# Refining a helical minibinder against FliW

The starting design is a 90-residue minibinder that lays two helices against the flagellar assembly factor FliW from Natranaerobiales.

Target sequence: MKITSPHFGEIEVNEDKIITFPTGLIGFSDCKRYLLLEGEQGTPFWYLQSVEQEDLFFVMIDPTNFFEDYQIEPSSQDLAAIDLKESENAVILTLVTVPEQDIKSATVNLKGPVIINPDRRLGKQIVLHPSDYTTKHPLFNDQGTKARGAV

Starting binder: MSEDRRDAFGESYARHMEIERAFAKLAVENLVRRYGRRLKRKAARTGDEDAAERIIELLMKNEDALVENVRKRFRRAKERIRRKMEKLYE

The two are predicted to dock like this:
């Protein structure tokens, strides 16, 4: 099976590489099957490409590349939803938004990370509660290096 | 046509690649500045602020090496995720 990605062009879909999001992503609950695609070498980008809606993809980063103090403790319900026994085995990625093509205004959703069980290929976008993390944390703000205030 | 991921009239692929490269350049520059600030904070806790400032100044004079170190950090982070996702050799 092949799809045409806006970013990657033609992609051969390998069923063994599909990651299932049983509840989809927030705002996109009807799209549940994705490929995790690597961006260009030497860049921080990952892409979550829908195989059900070819023009749908999400830009993500590994938040530890930008925020050394970023740590999450997914709930037991969130871990169970992706059949993950230990949170340390999760792949954790965060969604990036570039408003109106203003790259300097790019934000990262630190409150709503995507967690993936790599062994089961199950993923979920979770919402951290309670948390000081925000959904539109500036990525290129020179004033801070922390995922939250003076913590 | 296989090289054009949107349509025959659109230049969306070329534009997306340009945006990705600009984003990557800003991300690298941002991480270089944050690395310097991190060193400065650690030195402040240990009382080595003058030494840390000299190290940061020398590193900023060698921007190409800092950029390459940040790019290597990105590649290592991607390799860790790739290994988890690809489930290599038992």
């Amino acid at each position: 099976m092949k799809i045409t990605s806006p970013h990657f062009g033609e992609i051969e879909v390998n069923e063994d590489k599909i990651i299932t999001f049983p509840t989809g992503l927030i705002g996109f609950s009807d799209c549940k099957r994705y490929l995790l695609l690597e961006g260009e070498q030497g860049t921080p980008f990952w892409y979550l490409q829908s195989v059900e809606q070819e023009d749908l993809f999400f830009v993500m980063i590994d938040p530890t590349n930008f925020f050394e103090d970023y740590q999450i403790e997914p709930s037991s319900q969130d871990l169970a939803a992706i059949d993950l026994k230990e949170s340390e085995n999760a792949v954790i990625l965060t969604l990036v938004t570039v408003p109106e093509q203003d790259i300097k205004s790019a934000t990262v959703n630190l409150k709503g990370p995507v967690i993936i069980n790599p062994d089961r290929r199950l993923g979920k976008q979770i919402v951290l509660h309670p948390s000081d993390y925000t959904t539109k944390h500036p990525l290129f703000n020179d004033q801070g290096t922390k995922a939250r205030g003076a913590v | 046509m296989s090289e054009d991921r949107r349509d025959a009239f659109g230049e969306s692929y070329a534009r997306h690649m340009e945006i990705e490269r600009a984003f990557a350049k800003l991300a690298v520059e941002n991480l270089v500045r944050r690395y310097g600030r991190r060193l400065k904070r650690k030195a402040a806790r240990t009382g080595d602020e003058d030494a840390a400032e000299r190290i940061i100044e020398l590193l900023m004079k060698n921007e190409d090496a800092l950029v390459e170190n940040v790019r290597k950090r990105f590649r290592r982070a991607k390799e860790r995720i790739r290994r988890k996702m690809e489930k290599l050799y038992e």

All structures and binding outcomes here come from computation, and none from measurement. Target residues are labelled as FliW's; all others belong to the binder.

Helix 1 runs from FliW's H7 across a hydrophobic patch, where F23 meets FliW's F45, I103, L139 and F140. Helix 2 sets F74 and K78 against FliW's G39–F45 loop, then rests I81 on FliW's W46 and V91. Each mutant is compared with the parent sequence, meaning the best design so far.

## 1. E20M

E20M comes out ahead in the prediction. On helix 1, the glutamate hydrogen-bonds to FliW's Y47 and E40 backbone, but sits near that same E40's negative charge. Methionine keeps the contact with FliW's F45 and reaches its V59. Less repulsion and more nonpolar packing probably outweigh the lost hydrogen bonds. The change is carried forward.

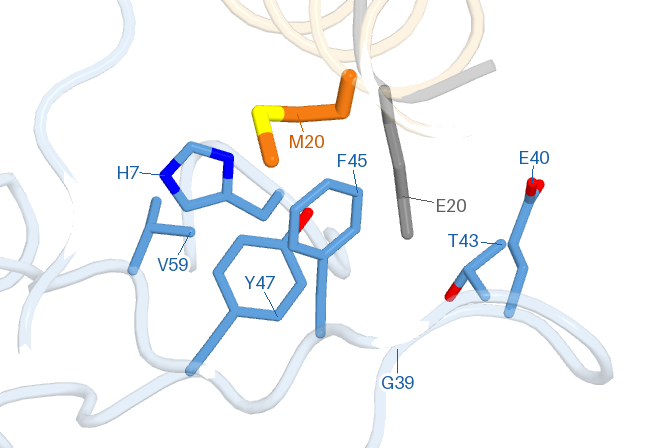
E20M, with the old side chain gray, the new one orange, and FliW residues including E40, F45, Y47 and V59 blue. The close-ups each come from a single predicted structure, whose polar contacts are dashed; the text goes by what most predictions agree on, which may be fewer bonds.

## 2. R37K/F74Y

The modelled interface deteriorates with R37K/F74Y. Lysine trades a hydrogen bond to the backbone of FliW's D142 for a salt bridge with that residue. Tyrosine touches the same residues as phenylalanine, including FliW's P44 and F66. Its hydroxyl may be costly to bury, but either change could be responsible.

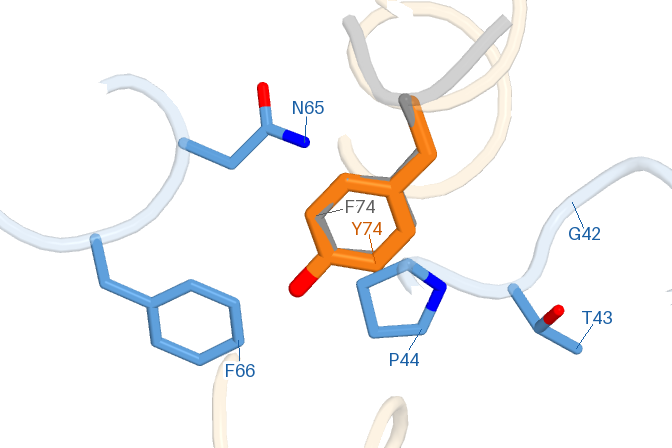
F74Y beside FliW's G42, T43, P44, N65 and F66.

## 3. F74S/R80Q

F74S/R80Q is far inferior by the score. The mutant has no reliable predicted placement, so its contacts cannot be read. In the parent sequence, R80 only grazes FliW's D62 and T64, whereas F74 spans FliW's G42–P44, N65 and F66. Losing the ring is the likelier cause, though it is not tested alone.

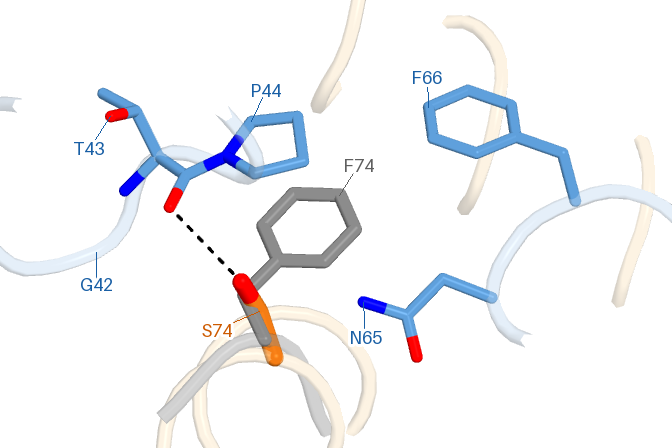
F74S with FliW's G42–P44, N65 and F66.

## 4. A24E/R33K

A24E/R33K is predicted to weaken binding. The small A24 on helix 1 fits against FliW's T43, while glutamate merely brushes FliW's G42. Position 33 has little contact to lose. M20 also leaves FliW's V59, suggesting that a larger, charged residue at 24 disturbs nearby packing.

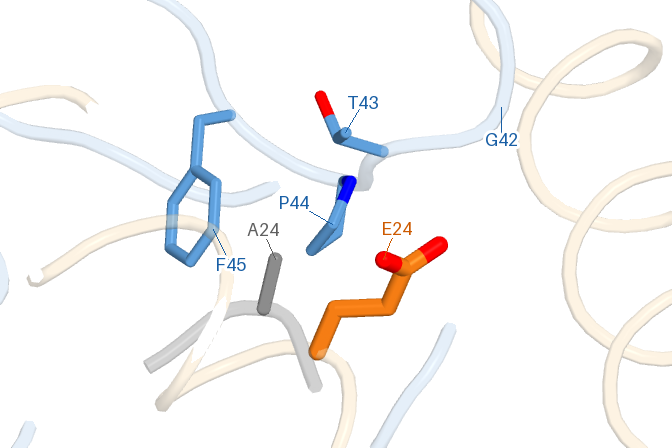
A24E facing FliW's G42, T43, P44 and F45.

## 5. A24Q

On its own, A24Q comes out behind in the prediction. Glutamine still touches FliW's T43, but R21 loses a salt bridge with FliW's E40, and R71 loses a hydrogen bond to FliW's G42 backbone. Even without a charge, a longer side chain seems to unsettle the fit against this loop.

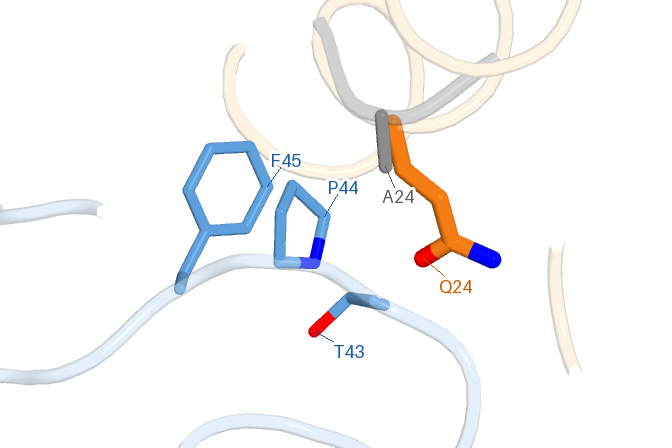
A24Q next to FliW's T43, P44 and F45.

## 6. A8S/N30F

With A8S/N30F, the modelled interface improves. Loop position 8 makes no lasting contact before or after. On helix 1, phenylalanine gives up asparagine's hydrogen bond to FliW's D142 and lies against FliW's F140 and N141. Pairing two aromatic rings plausibly explains the gain, although S8 may contribute. Both changes join E20M in the parent sequence.

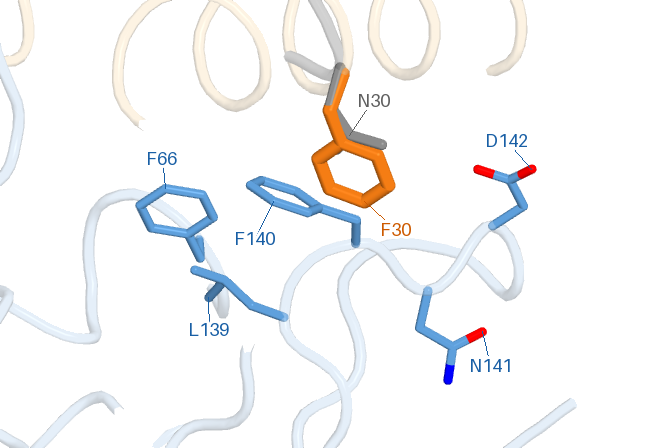
N30F near FliW's F140, N141 and D142.

## 7. A27V/K78F

The A27V/K78F mutant is inferior by the score. Valine adds contacts with FliW's P44 and F45. K78, however, hydrogen-bonds to the backbone of FliW's G39, E40, T43 and F45, and phenylalanine can offer only packing in its place. A loop that gathers around an ammonium group is probably a poor home for a ring, and that cost could mask any benefit from valine.

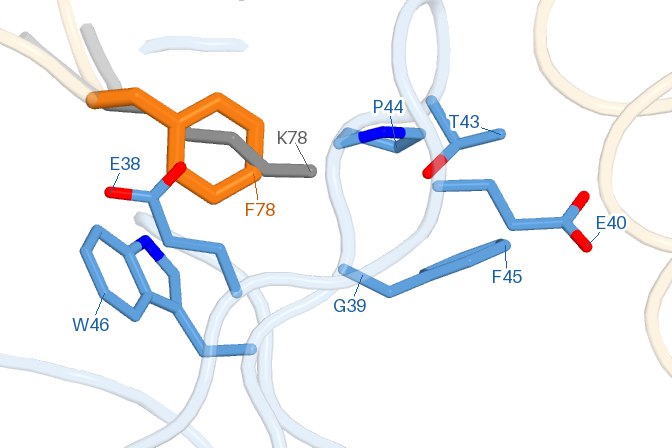
K78F among FliW's E38–E40 and T43–W46.

## 8. F23M/R71Q

F23M/R71Q comes out about level in the prediction and is not kept. Methionine covers much of the same hydrophobic patch as F23, losing FliW's L139 and gaining its A106. Glutamine stays against FliW's G42 without arginine's backbone hydrogen bond. Both changes may be tolerated, or their effects may cancel.

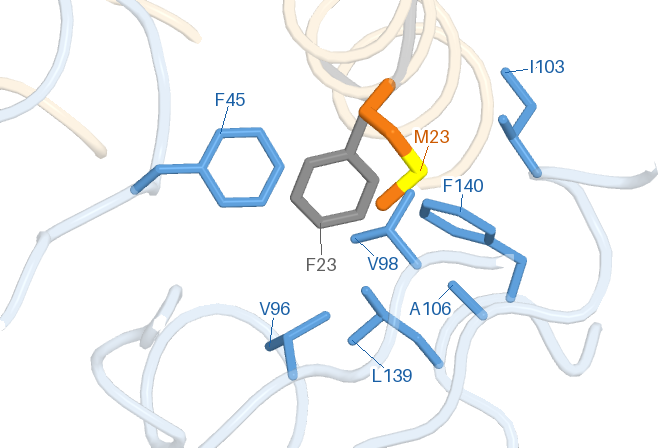
F23M amid FliW's F45, V98, I103, A106, L139 and F140.

## 9. F74V/I81T

The modelled interface deteriorates sharply with F74V/I81T. Valine retains FliW's G42–P44 but no longer reaches its N65, while threonine still meets FliW's W46 and V91. These small local differences hardly explain so large a drop. Both replacements are smaller, β-branched residues, so they may bury less surface and support helix 2 less well.

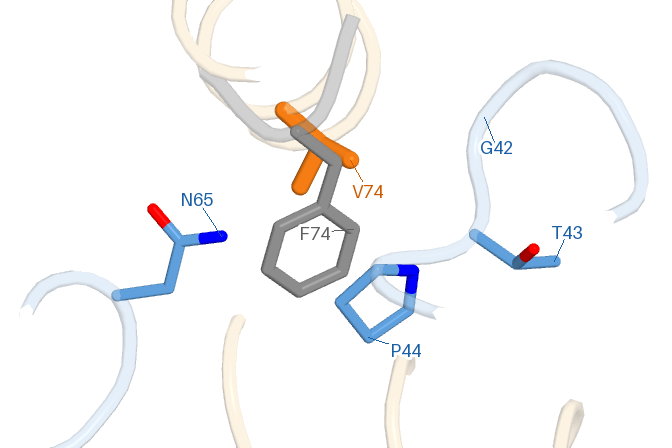
F74V alongside FliW's G42, T43, P44 and N65.

## 10. A24Q

Made in the parent sequence that now carries A8S/N30F, A24Q is again predicted to weaken binding. Glutamine touches FliW's F45 as well as its T43, but Y13 leaves FliW's F8 and H16 loses a hydrogen bond to FliW's Y47. Extra bulk here appears to cost contacts elsewhere along helix 1.

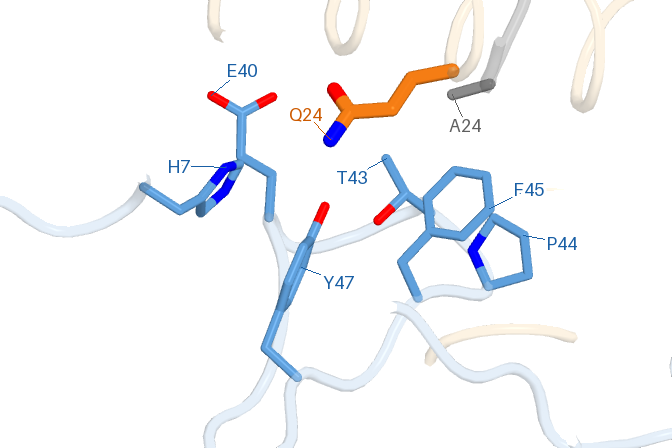
A24Q with FliW's T43, F45 and Y47.

## 11. R71M

R71M falls behind in the prediction. Methionine on helix 2 still rests on FliW's G42 but cannot hydrogen-bond to its backbone. Glutamine also lacks that bond in the level F23M/R71Q mutant, so the bond alone is an incomplete explanation. The position may simply suit a polar side chain.

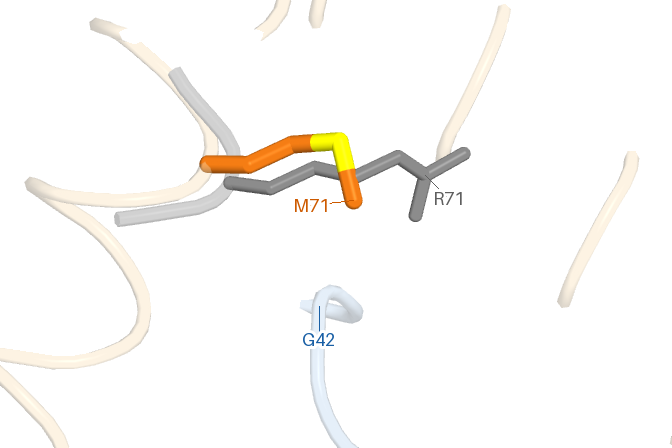
R71M beside FliW's G42.

## 12. M17Y/K87P

Predicted binding is essentially unchanged by M17Y/K87P, so the parent sequence stays. Tyrosine exchanges methionine's contact with FliW's E40 for packing and a backbone hydrogen bond at FliW's H7. Meanwhile, Y13 loses FliW's H7 and F8, which may offset the gain. Proline at loop position 87 removes only a glancing contact with FliW's D119.

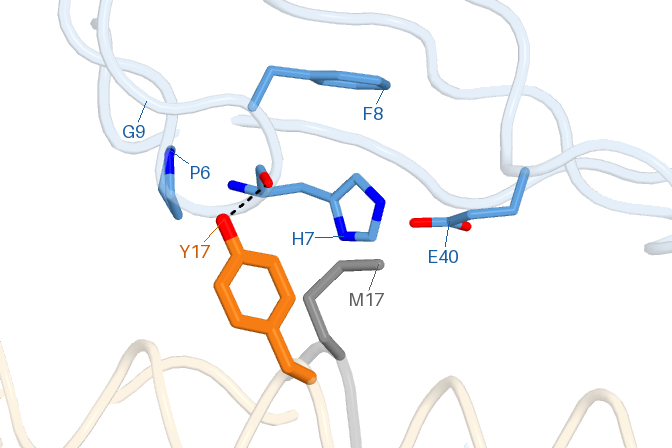
M17Y near FliW's H7, F8 and E40.

## 13. D7V

D7V roughly ties with the parent sequence by the score and is set aside. Neither side chain at this loop position holds a contact with FliW, which probably explains why removing a charge matters so little.

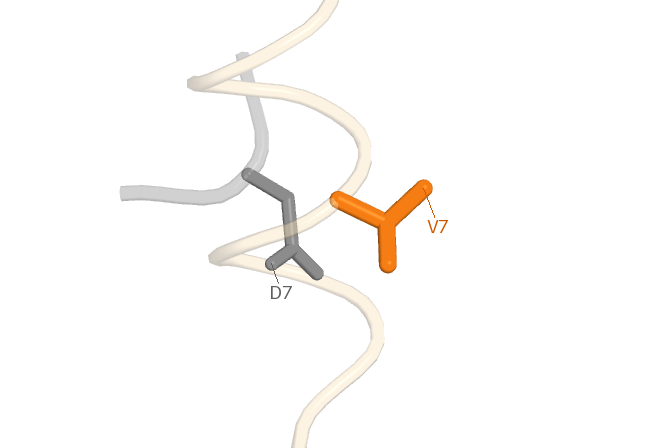
D7V, with no FliW residue near enough to draw.

## 14. F9P/A27I

F9P/A27I is predicted to strengthen binding. Proline abandons F9's contacts with FliW's S5, P6 and G9. Isoleucine keeps alanine's partners, FliW's F66 and F140, and adds FliW's P44, F45 and L139. Filling this hydrophobic hollow is the likely benefit, consistent with valine's added contacts earlier, though neither change is isolated. Both are carried forward.

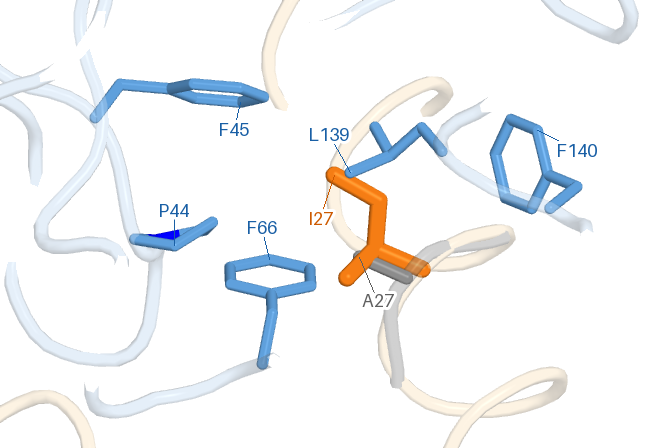
A27I among FliW's P44, F45, F66, L139 and F140.

## 15. A24Q/K84R

A24Q/K84R comes out far behind in the prediction. Glutamine again reaches FliW's F45, while M20 loses FliW's Y47. On helix 2, arginine moves a backbone hydrogen bond from FliW's E88 to its N89 and leaves FliW's P118. A24Q is unfavorable alone and probably contributes; K84R may deepen the loss.

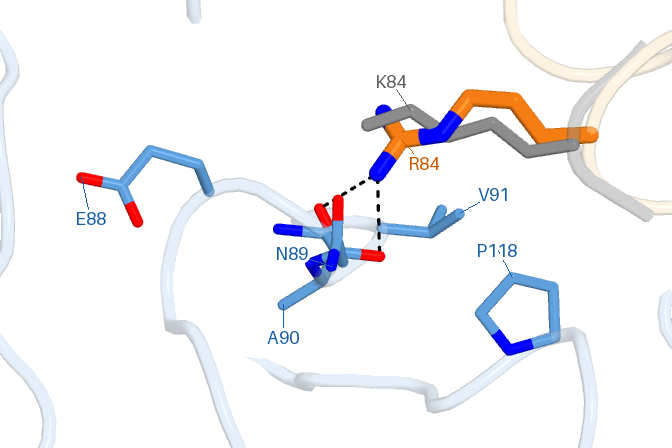
K84R beside FliW's E88–V91 and P118.

## 16. L88I

The modelled interface holds about steady with L88I, which is not adopted. Leucine at this loop position has no persistent partner, and isoleucine only skims FliW's D119, so there seems little to gain or lose.

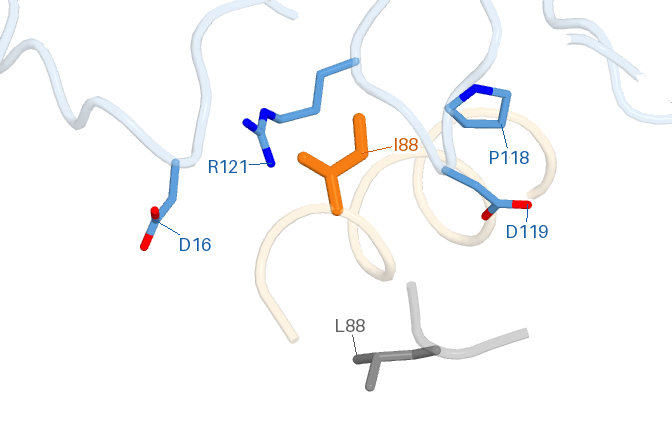
L88I near FliW's P118, D119 and R121, with the old binder laid onto the new pose.

## The resulting design and what FliW favors

The best design is mutant 14, which carries A8S/F9P/E20M/A27I/N30F. It is far superior to the start by the score, and its interface is predicted with confidence.

Final binder: MSEDRRDSPGESYARHMEIMRAFAKLIVEFLVRRYGRRLKRKAARTGDEDAAERIIELLMKNEDALVENVRKRFRRAKERIRRKMEKLYE

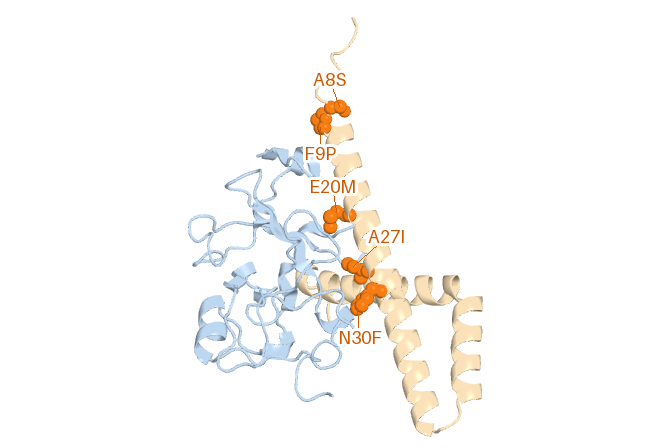
The final complex, with FliW pale blue, the binder pale orange, and side chains that differ from the start as orange spheres.

The predictions favor a hydrophobic face on helix 1. M20 meets FliW's F45, Y47 and V59, while F23, I27 and F30 cluster around FliW's F140. Methionine may also serve at 23. Position 24 is best left as a small alanine against FliW's T43.

On helix 2, they favor phenylalanine at 74, lysine at 78 to hydrogen-bond with FliW's loop backbone, isoleucine at 81 and lysine at 84, although this evidence comes from paired changes. Position 71 seems to prefer a polar residue. Around this core, R21, R37, R38 and R82 form salt bridges with FliW's E40, D142, E68 and E38, respectively.

The predictions argue against an acid at 20 near FliW's E40, a longer side chain at 24, smaller residues at 74 and 81, and an aromatic ring in place of K78. The changes tried at loop positions 7 and 88 make little difference.